# Substitutions in a minibinder against holo-[acyl-carrier-protein] synthase

The target is holo-[acyl-carrier-protein] synthase.

Target sequence: MIHGVGIDIVDVKRIEQATGRWGERFLKKVFTDAEISYCYTRFAPYNSLAVRFAGKEAFVKAFQTGEAISLRDIEILVDGKTGKPAVILHGATKQAFKSNIKKGIIHVSLSHDGGSAIASVIIEDNQ

Starting binder sequence: NDEEIDLLFDLLLDIYGVNLRLSWKAADKLPADAPFSDSFMDLANDFIDFYDEEVEKSGEENPSEELIREIAQQYLNQVIDYYEEVMQ

This is the structural model for those sequences.
């Protein structure tokens, strides 16, 4: 059964502008160290950061909990075996997910083009 | 400075969370052009504009932690007041 669906679109320039305005502290508040390291290995780091930002927002929209959620808790990394992005939950967000969803599966898709970044998230509860 | 930015971001994340929860409660009562976006970046830009204006009004070049928290609370109150009006 689908628990929720979320979609988000982000202007890549806004991520770049936020980084310029707020510096590295913006990145560390939103992204894990692993996400930052991975994105900065990419040819266009802000595209990679922006799609992950959109993915985190899409997750929040799909989850629709009344509980506080930290964006840094929603880690989106590429699975080395499949080459596909996957969501890894941490901290209080992970606990909230377990409390609300018995047998959860999180699907994420990321794309960017022409200065826009988009993500979709589908949360299944197979209980 | 680094301390100002760090505090502002923590406050922004709190405001974002409150706005999302309230927007979900308001649901289909929200107009298409609602002032407090469910997009983090749009809300962040709106908050930054508000913050910069309030700091300018204060005349303080390096606002204190107390002033920063006061400005963030003023913005949060506007968010709350909006949703209370919408859900009347």
């Amino acid at each position: 059964m689908i628990h929720g669906v979320g979609i988000d679109i982000v202007d890549v320039k806004r991520i770049e502008q936020a980084t310029g305005r707020w510096g590295e502290r913006f990145l560390k508040k939103v992204f894990t160290d692993a996400e930052i390291s991975y994105c900065y290995t990419r040819f266009a780091p802000y595209n990679s950061l922006a799609v992950r930002f959109a993915g985190k927002e899409a997750f929040v929209k799909a989850f629709q909990t009344g509980e506080a959620i930290s964006l840094r808790d929603i880690e989106i990394l590429v699975d080395g075996k499949t080459g596909k992005p996957a969501v890894i939950l941490h901290g209080a967000t992970k606990q909230a997910f377990k409390s609300n969803i018995k047998k959860g599966i999180i699907h994420v898709s990321l794309s960017h083009d022409g200065g826009s970044a988009i993500a979709s998230v589908i949360i299944e509860d197979n209980q | 400075n680094d301390e100002e930015i760090d505090l502002l971001f923590d406050l922004l994340l709190d405001i974002y969370g409150v706005n999302l929860r309230l927007s979900w409660k308001a649901a289909d009562k929200l107009p298409a052009d609602a002032p407090f976006s469910d997009s983090f970046m749009d809300l962040a830009n709106d908050f930054i504009d508000f913050y910069d204006e309030e700091v300018e009004k204060s005349g303080e070049e390096n606002p204190s932690e107390e002033l920063i928290r006061e400005i963030a609370q003023q913005y949060l109150n506007q968010v709350i007041d909006y949703y209370e009006e919408v859900m009347q």

All structures and outcomes here come from computational prediction, and none has been measured.

Mutant 1. The predicted binding outlook for I5->T is neutral. Near the start of the binder's first helix, I5 rests against target R25, whereas the smaller threonine touches target W22 instead. Elsewhere, binder M41 picks up a backbone hydrogen bond with target R14. One modest contact seems to replace another, and the starting design remains the incumbent.

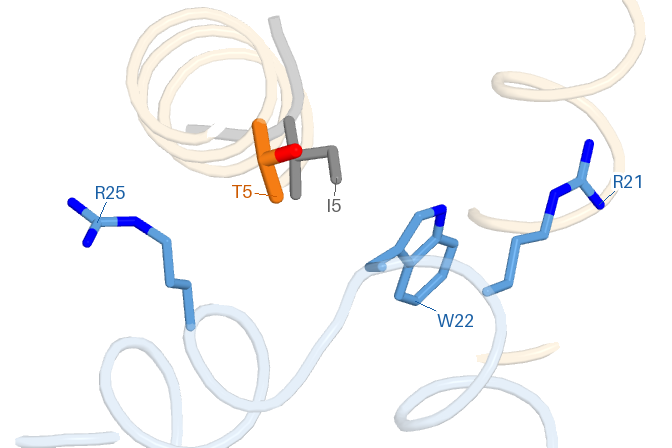
I5->T beside target R21, W22 and R25, with the old side chain in gray, the new one in orange and target residues in blue. Each close-up shows one of several predicted models, with close polar atoms joined by dashes; a bond that most other predictions lack is treated as absent in the text.

Mutant 2. If the binder takes G17->N, it is expected to bind more strongly. The glycine, in helix 1, has no consistent contact with the target. Asparagine reaches a target loop, lies against A68 and I69, and hydrogen bonds to the I69 backbone. A compact, neutral amide is a natural partner for exposed main chain, which probably explains the gain. This mutant becomes the incumbent.

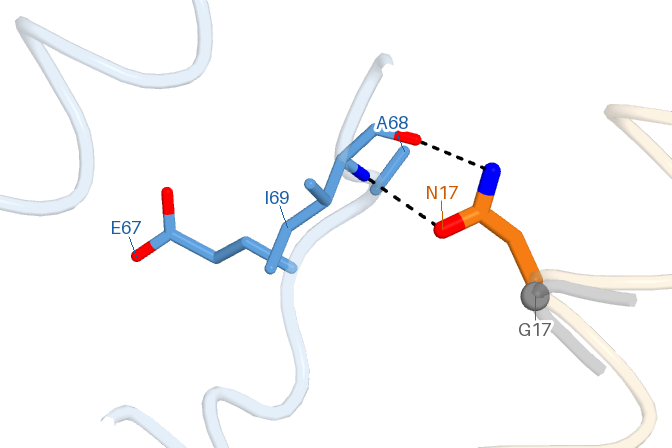
G17->N with target residues E67, A68 and I69.

Mutant 3. Applied to the incumbent, F9->M is modelled as binding-neutral. From helix 1, the phenylalanine sits against target W22, F26 and K29, and methionine keeps the same neighbours. The backbone hydrogen bond between binder M41 and target R14 also appears. A flexible hydrophobic chain can apparently cover this patch about as well as a ring, but with nothing gained, F9 stays.

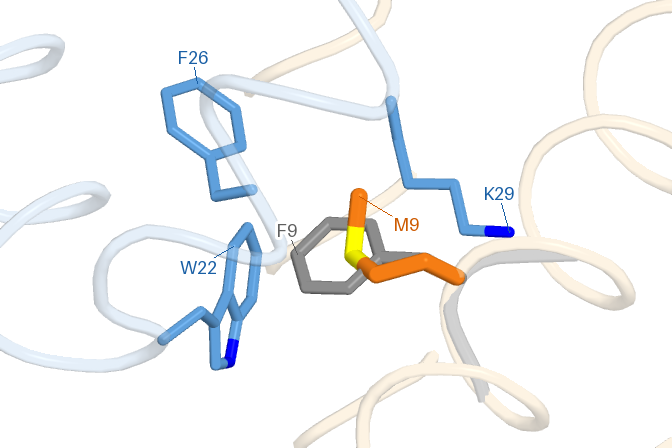
F9->M alongside target W22, F26 and K29.

Mutant 4. In short, M41->N is a large predicted setback. The methionine, in helix 2, nestles among target R14, I15, A18, F26 and F53, a largely nonpolar pocket. With asparagine the binder cannot be placed reliably, so there are no new contacts to inspect. Presumably the amide is too short and too polar to fill that space. The incumbent keeps M41.

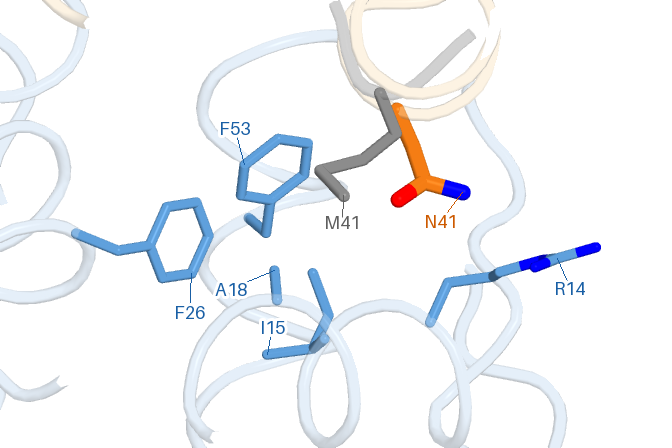
M41->N with target R14, I15, A18, F26 and F53.

Mutant 5. Introducing W24->N lowers the binder's computed affinity. The indole on helix 1 spans target V60, Q64 and T65, where a helix gives way to a loop, while asparagine only grazes Q64. The likely cost is the loss of a broad covering surface that a small amide cannot supply. W24 is retained.

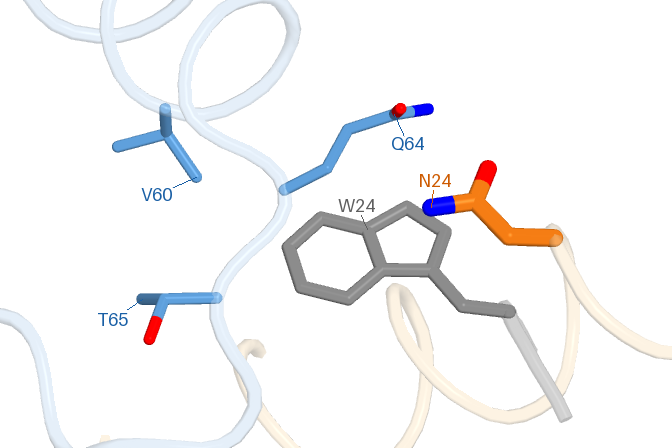
W24->N near target V60, Q64 and T65.

Mutant 6. Where N17->D is made, predicted affinity slips. Aspartate has nearly the shape of asparagine, yet it loses the hydrogen bond to the target I69 backbone and only brushes target E67, A68 and I69. A carboxylate cannot donate a hydrogen bond as the amide can, and its charge may be unwelcome beside E67. The binder keeps N17.

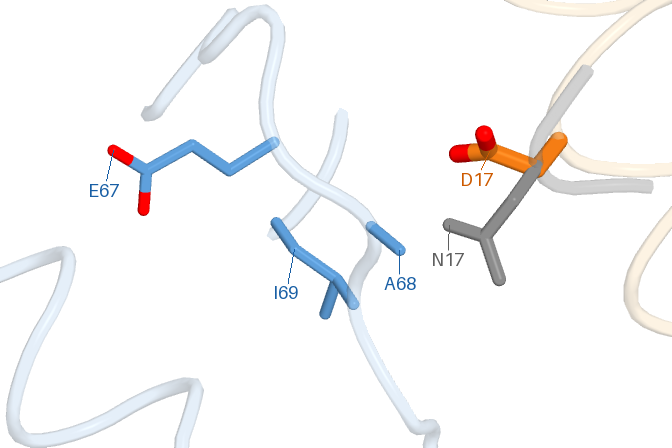
N17->D beside target E67, A68 and I69.

Mutant 7. For N17->V, the computed binding outlook is strongly negative. Asparagine holds the target loop at A68 and I69, but the valine mutant yields no trustworthy arrangement of the complex. Valine has no side-chain hydrogen bonding group, and its branched beta carbon is a poor fit for a helix. Either could contribute, though there are no dependable contacts to decide the matter. The incumbent is unchanged.

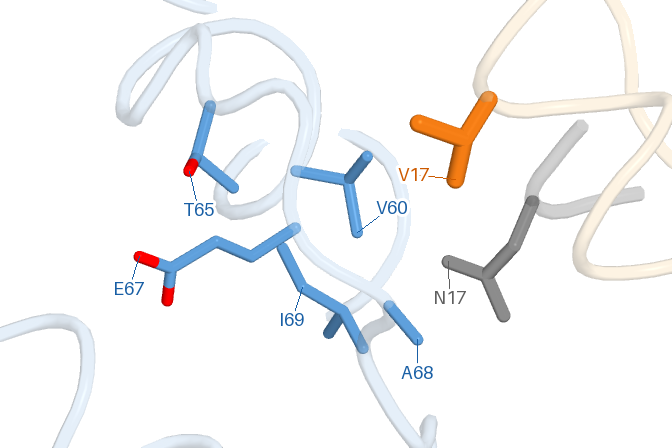
N17->V with target V60, T65, E67, A68 and I69.

Mutant 8. If the binder carries N45->F, it is predicted to hold the target more tightly. The asparagine on helix 2 only skims target R14 and W22, whereas the phenyl ring settles against R14, Q17, A18 and W22. Binder L13 also comes into contact with target S70. The ring probably buries a helical surface that the smaller residue leaves open. F45 joins N17 in the incumbent.

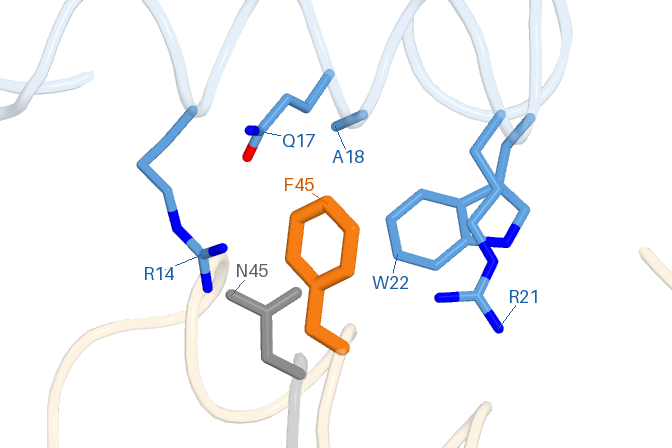
N45->F among target R14, Q17, A18, R21 and W22.

Mutant 9. Applied to the incumbent, L13->E strongly favors predicted binding. The leucine in helix 1 simply leans on target S70. Glutamate keeps that contact, adds a hydrogen bond to S70, and lies along target K29, forming a salt bridge with it. This site seems to reward a polar side chain that can bond with its surroundings, although this mutant alone cannot separate charge from hydrogen bonding. E13 is carried forward.

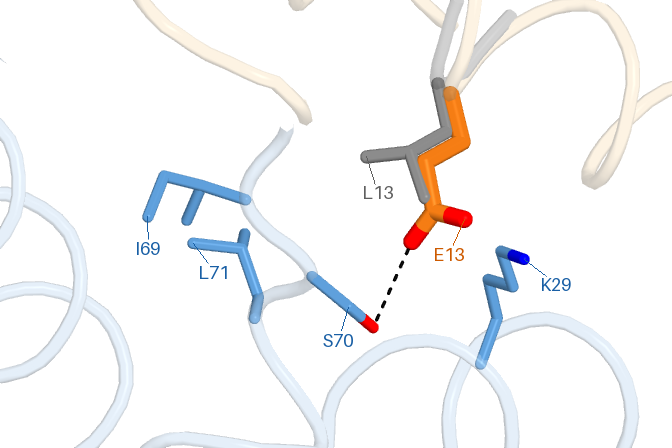
L13->E with target K29, I69, S70 and L71.

Mutant 10. The computed verdict on I48->W is a setback. Isoleucine on helix 2 touches target W22, and tryptophan reaches target A18 as well, while binder I5 and L8 also meet W22. However, binder F40 loses target V30, binder M41 loses A18, and binder A44 loses W22. The bulky indole appears to make its contacts at the expense of how the rest of helix 2 sits. It is not adopted.

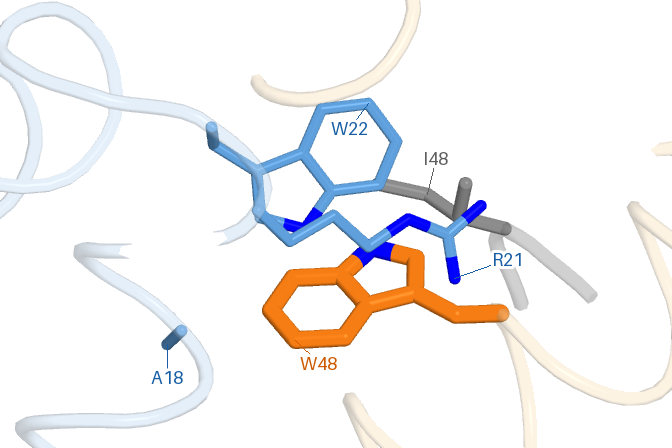
I48->W next to target A18, R21 and W22.

Mutant 11. Introducing A44->T sharply reduces modelled affinity. Both alanine and threonine at this helix 2 position contact target W22, and the only visible loss is the salt bridge from binder D49 to target R21. The contacts do not account well for so large a drop. Possibly the space against W22 admits only a methyl group, and a branched, partly polar side chain crowds it. A44 stays.

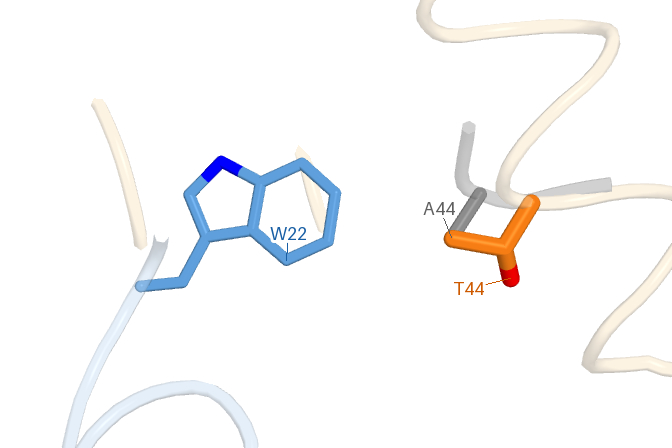
A44->T and target W22.

Mutant 12. Where E13->N is made, expected affinity is essentially preserved. Asparagine still touches target K29 but gives up the salt bridge and the interactions with target S70, hydrogen bonding to the backbone of target I69 instead. Negative charge thus looks dispensable at binder position 13, provided another polar interaction takes its place. The incumbent retains E13.

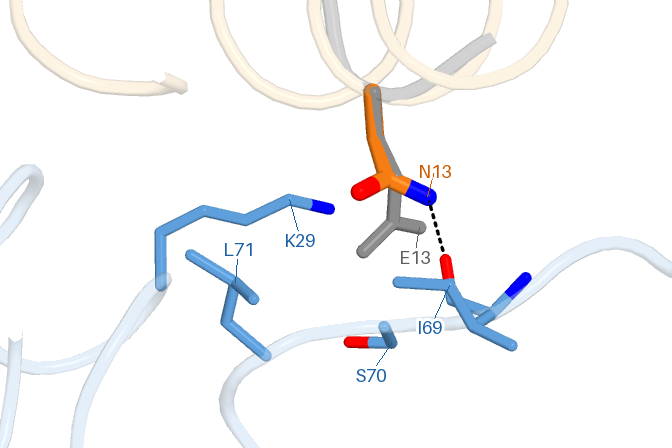
E13->N alongside target K29, I69, S70 and L71.

Mutant 13. The modelled binding outlook for Y16->R is strongly negative. The tyrosine on helix 1 hydrogen bonds to target E57, while arginine forms a salt bridge with E57 and bonds to the target I69 backbone. Other contacts appear too, including a salt bridge from binder D38 to target K61. Yet binder N17 loses its own bond to I69, and binder E13 parts from target K29. Arginine seems to displace interactions worth more than those it brings, and Y16 is kept.

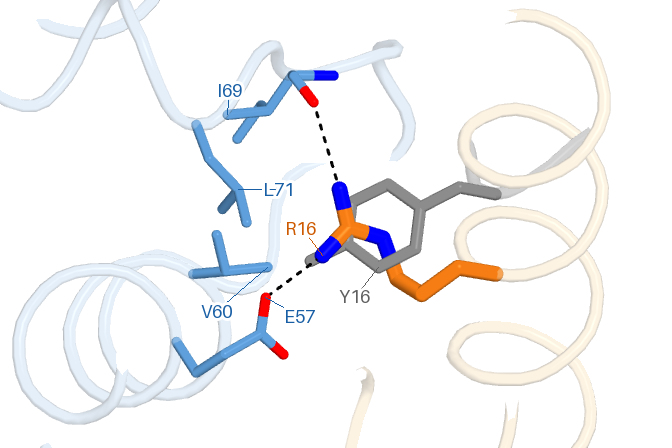
Y16->R with target E57, V60, I69 and L71.

Mutant 14. If the binder takes D49->W, it is predicted to bind about as strongly as before. The aspartate on helix 2 pairs with target R21, whereas tryptophan finds no lasting partner. Elsewhere, binder W24 gains contact with target G66. The salt bridge probably contributes little, as is common for ion pairs exposed to solvent. The incumbent stays as it is.

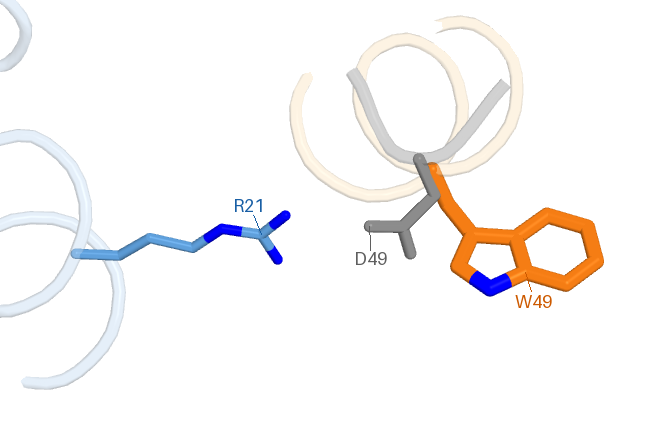
D49->W and target R21.

Mutant 15. Applied to the incumbent, F9->D heavily disfavors computed binding. Aspartate stays against target K29 and makes a backbone hydrogen bond with it, but abandons target W22 and F26. Binder D2 and D6 also lose packing against target R25, and the D2 salt bridge goes, although binder F45 reaches target R21. Since methionine is tolerated here, the need is probably for hydrophobic bulk against the target's rings. F9 remains.

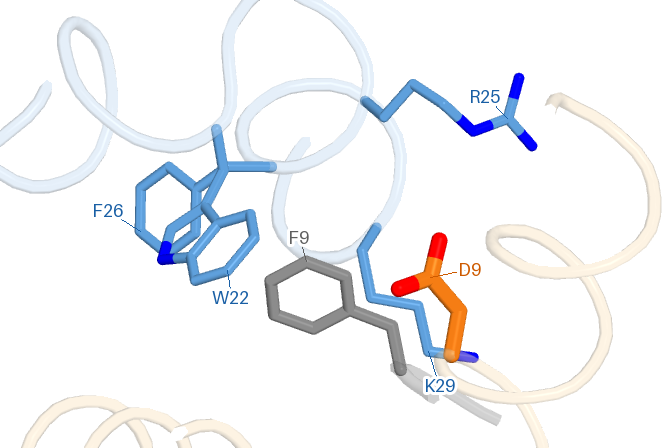
F9->D beside target W22, R25, F26 and K29.

Mutant 16. In sum, N17->H is a major predicted setback. Locally little is lost, since histidine keeps the contact with target A68 and the bond to the I69 backbone, and also rests against I69. But binder E13 loses its salt bridge to target K29 and its hydrogen bond to target S70. The larger ring may shift helix 1, and gains such as a salt bridge from binder D38 to target K61 apparently fail to compensate. N17 stays.

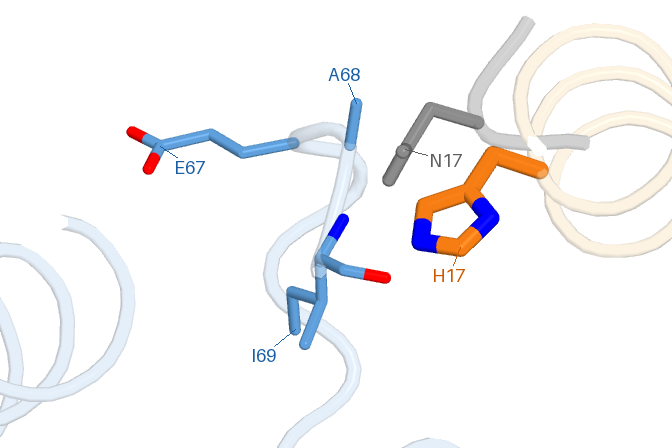
N17->H near target E67, A68 and I69.

Mutant 17. Introducing I48->F raises the binder's predicted affinity. Like isoleucine, phenylalanine lies against target W22, and neighbouring binder F45 now extends to target R21. None of the helix 2 contacts lost with tryptophan is sacrificed. A phenyl ring plausibly offers W22 a broader face while remaining small enough to fit. This mutant becomes the incumbent.

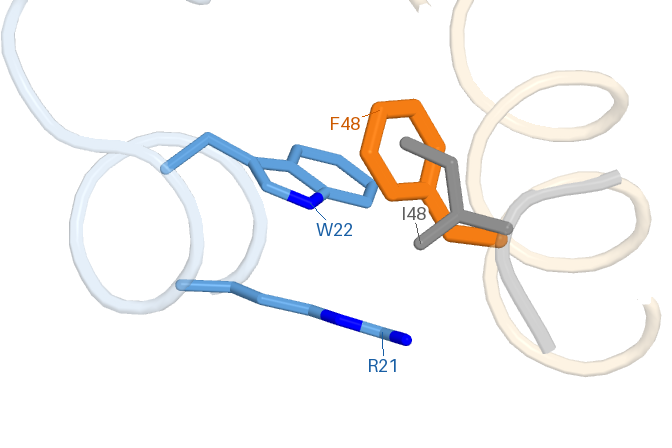
I48->F with target R21 and W22.

The best design overall is mutant 17, which carries L13->E, G17->N, N45->F and I48->F. It ranks far above the starting binder, and its interface is predicted with confidence.

Final binder sequence: NDEEIDLLFDLLEDIYNVNLRLSWKAADKLPADAPFSDSFMDLAFDFFDFYDEEVEKSGEENPSEELIREIAQQYLNQVIDYYEEVMQ

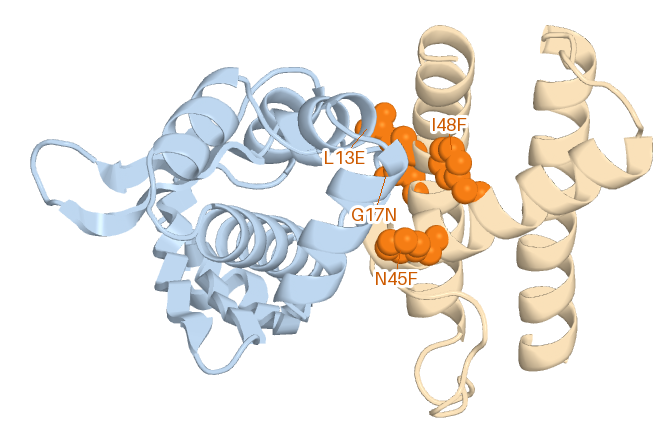
The whole final complex, with the target in pale blue, the binder in pale orange and side chains that differ from the start as orange spheres.

The predictions favor a hydrophobic centre laid over the target's helices around W22, F26 and F53. Binder position 9 wants a sizeable nonpolar side chain, with phenylalanine and methionine serving about equally, and position 41 does far better with methionine than with a short amide. Phenylalanine is preferred at binder positions 45 and 48, with a small alanine at 44, all facing target W22. Binder F40 also sits in this centre, against target K29, V30, F53 and L71, though no mutant tests it.

Toward the target loop around I69 and S70, the preference is for well-placed hydrogen bonds. Binder position 17 favors asparagine over glycine, aspartate, valine and histidine, while position 13 accepts either glutamate or asparagine. Tyrosine at binder position 16 engages target E57, and the broad ring of binder W24 covers target V60 and Q64. Acidic binder residues D2, D6, D10, D42, D49 and D52 meet the target's basic R14, R21, R25 and K29, but only D49 is tested, and it appears dispensable.

The predictions argue against short polar residues at binder positions 9, 24 and 41, threonine at 44 and a ring as large as tryptophan at 48. They also disfavor arginine at 16 and histidine at 17, which make reasonable contacts of their own while the polar interactions beside them come apart.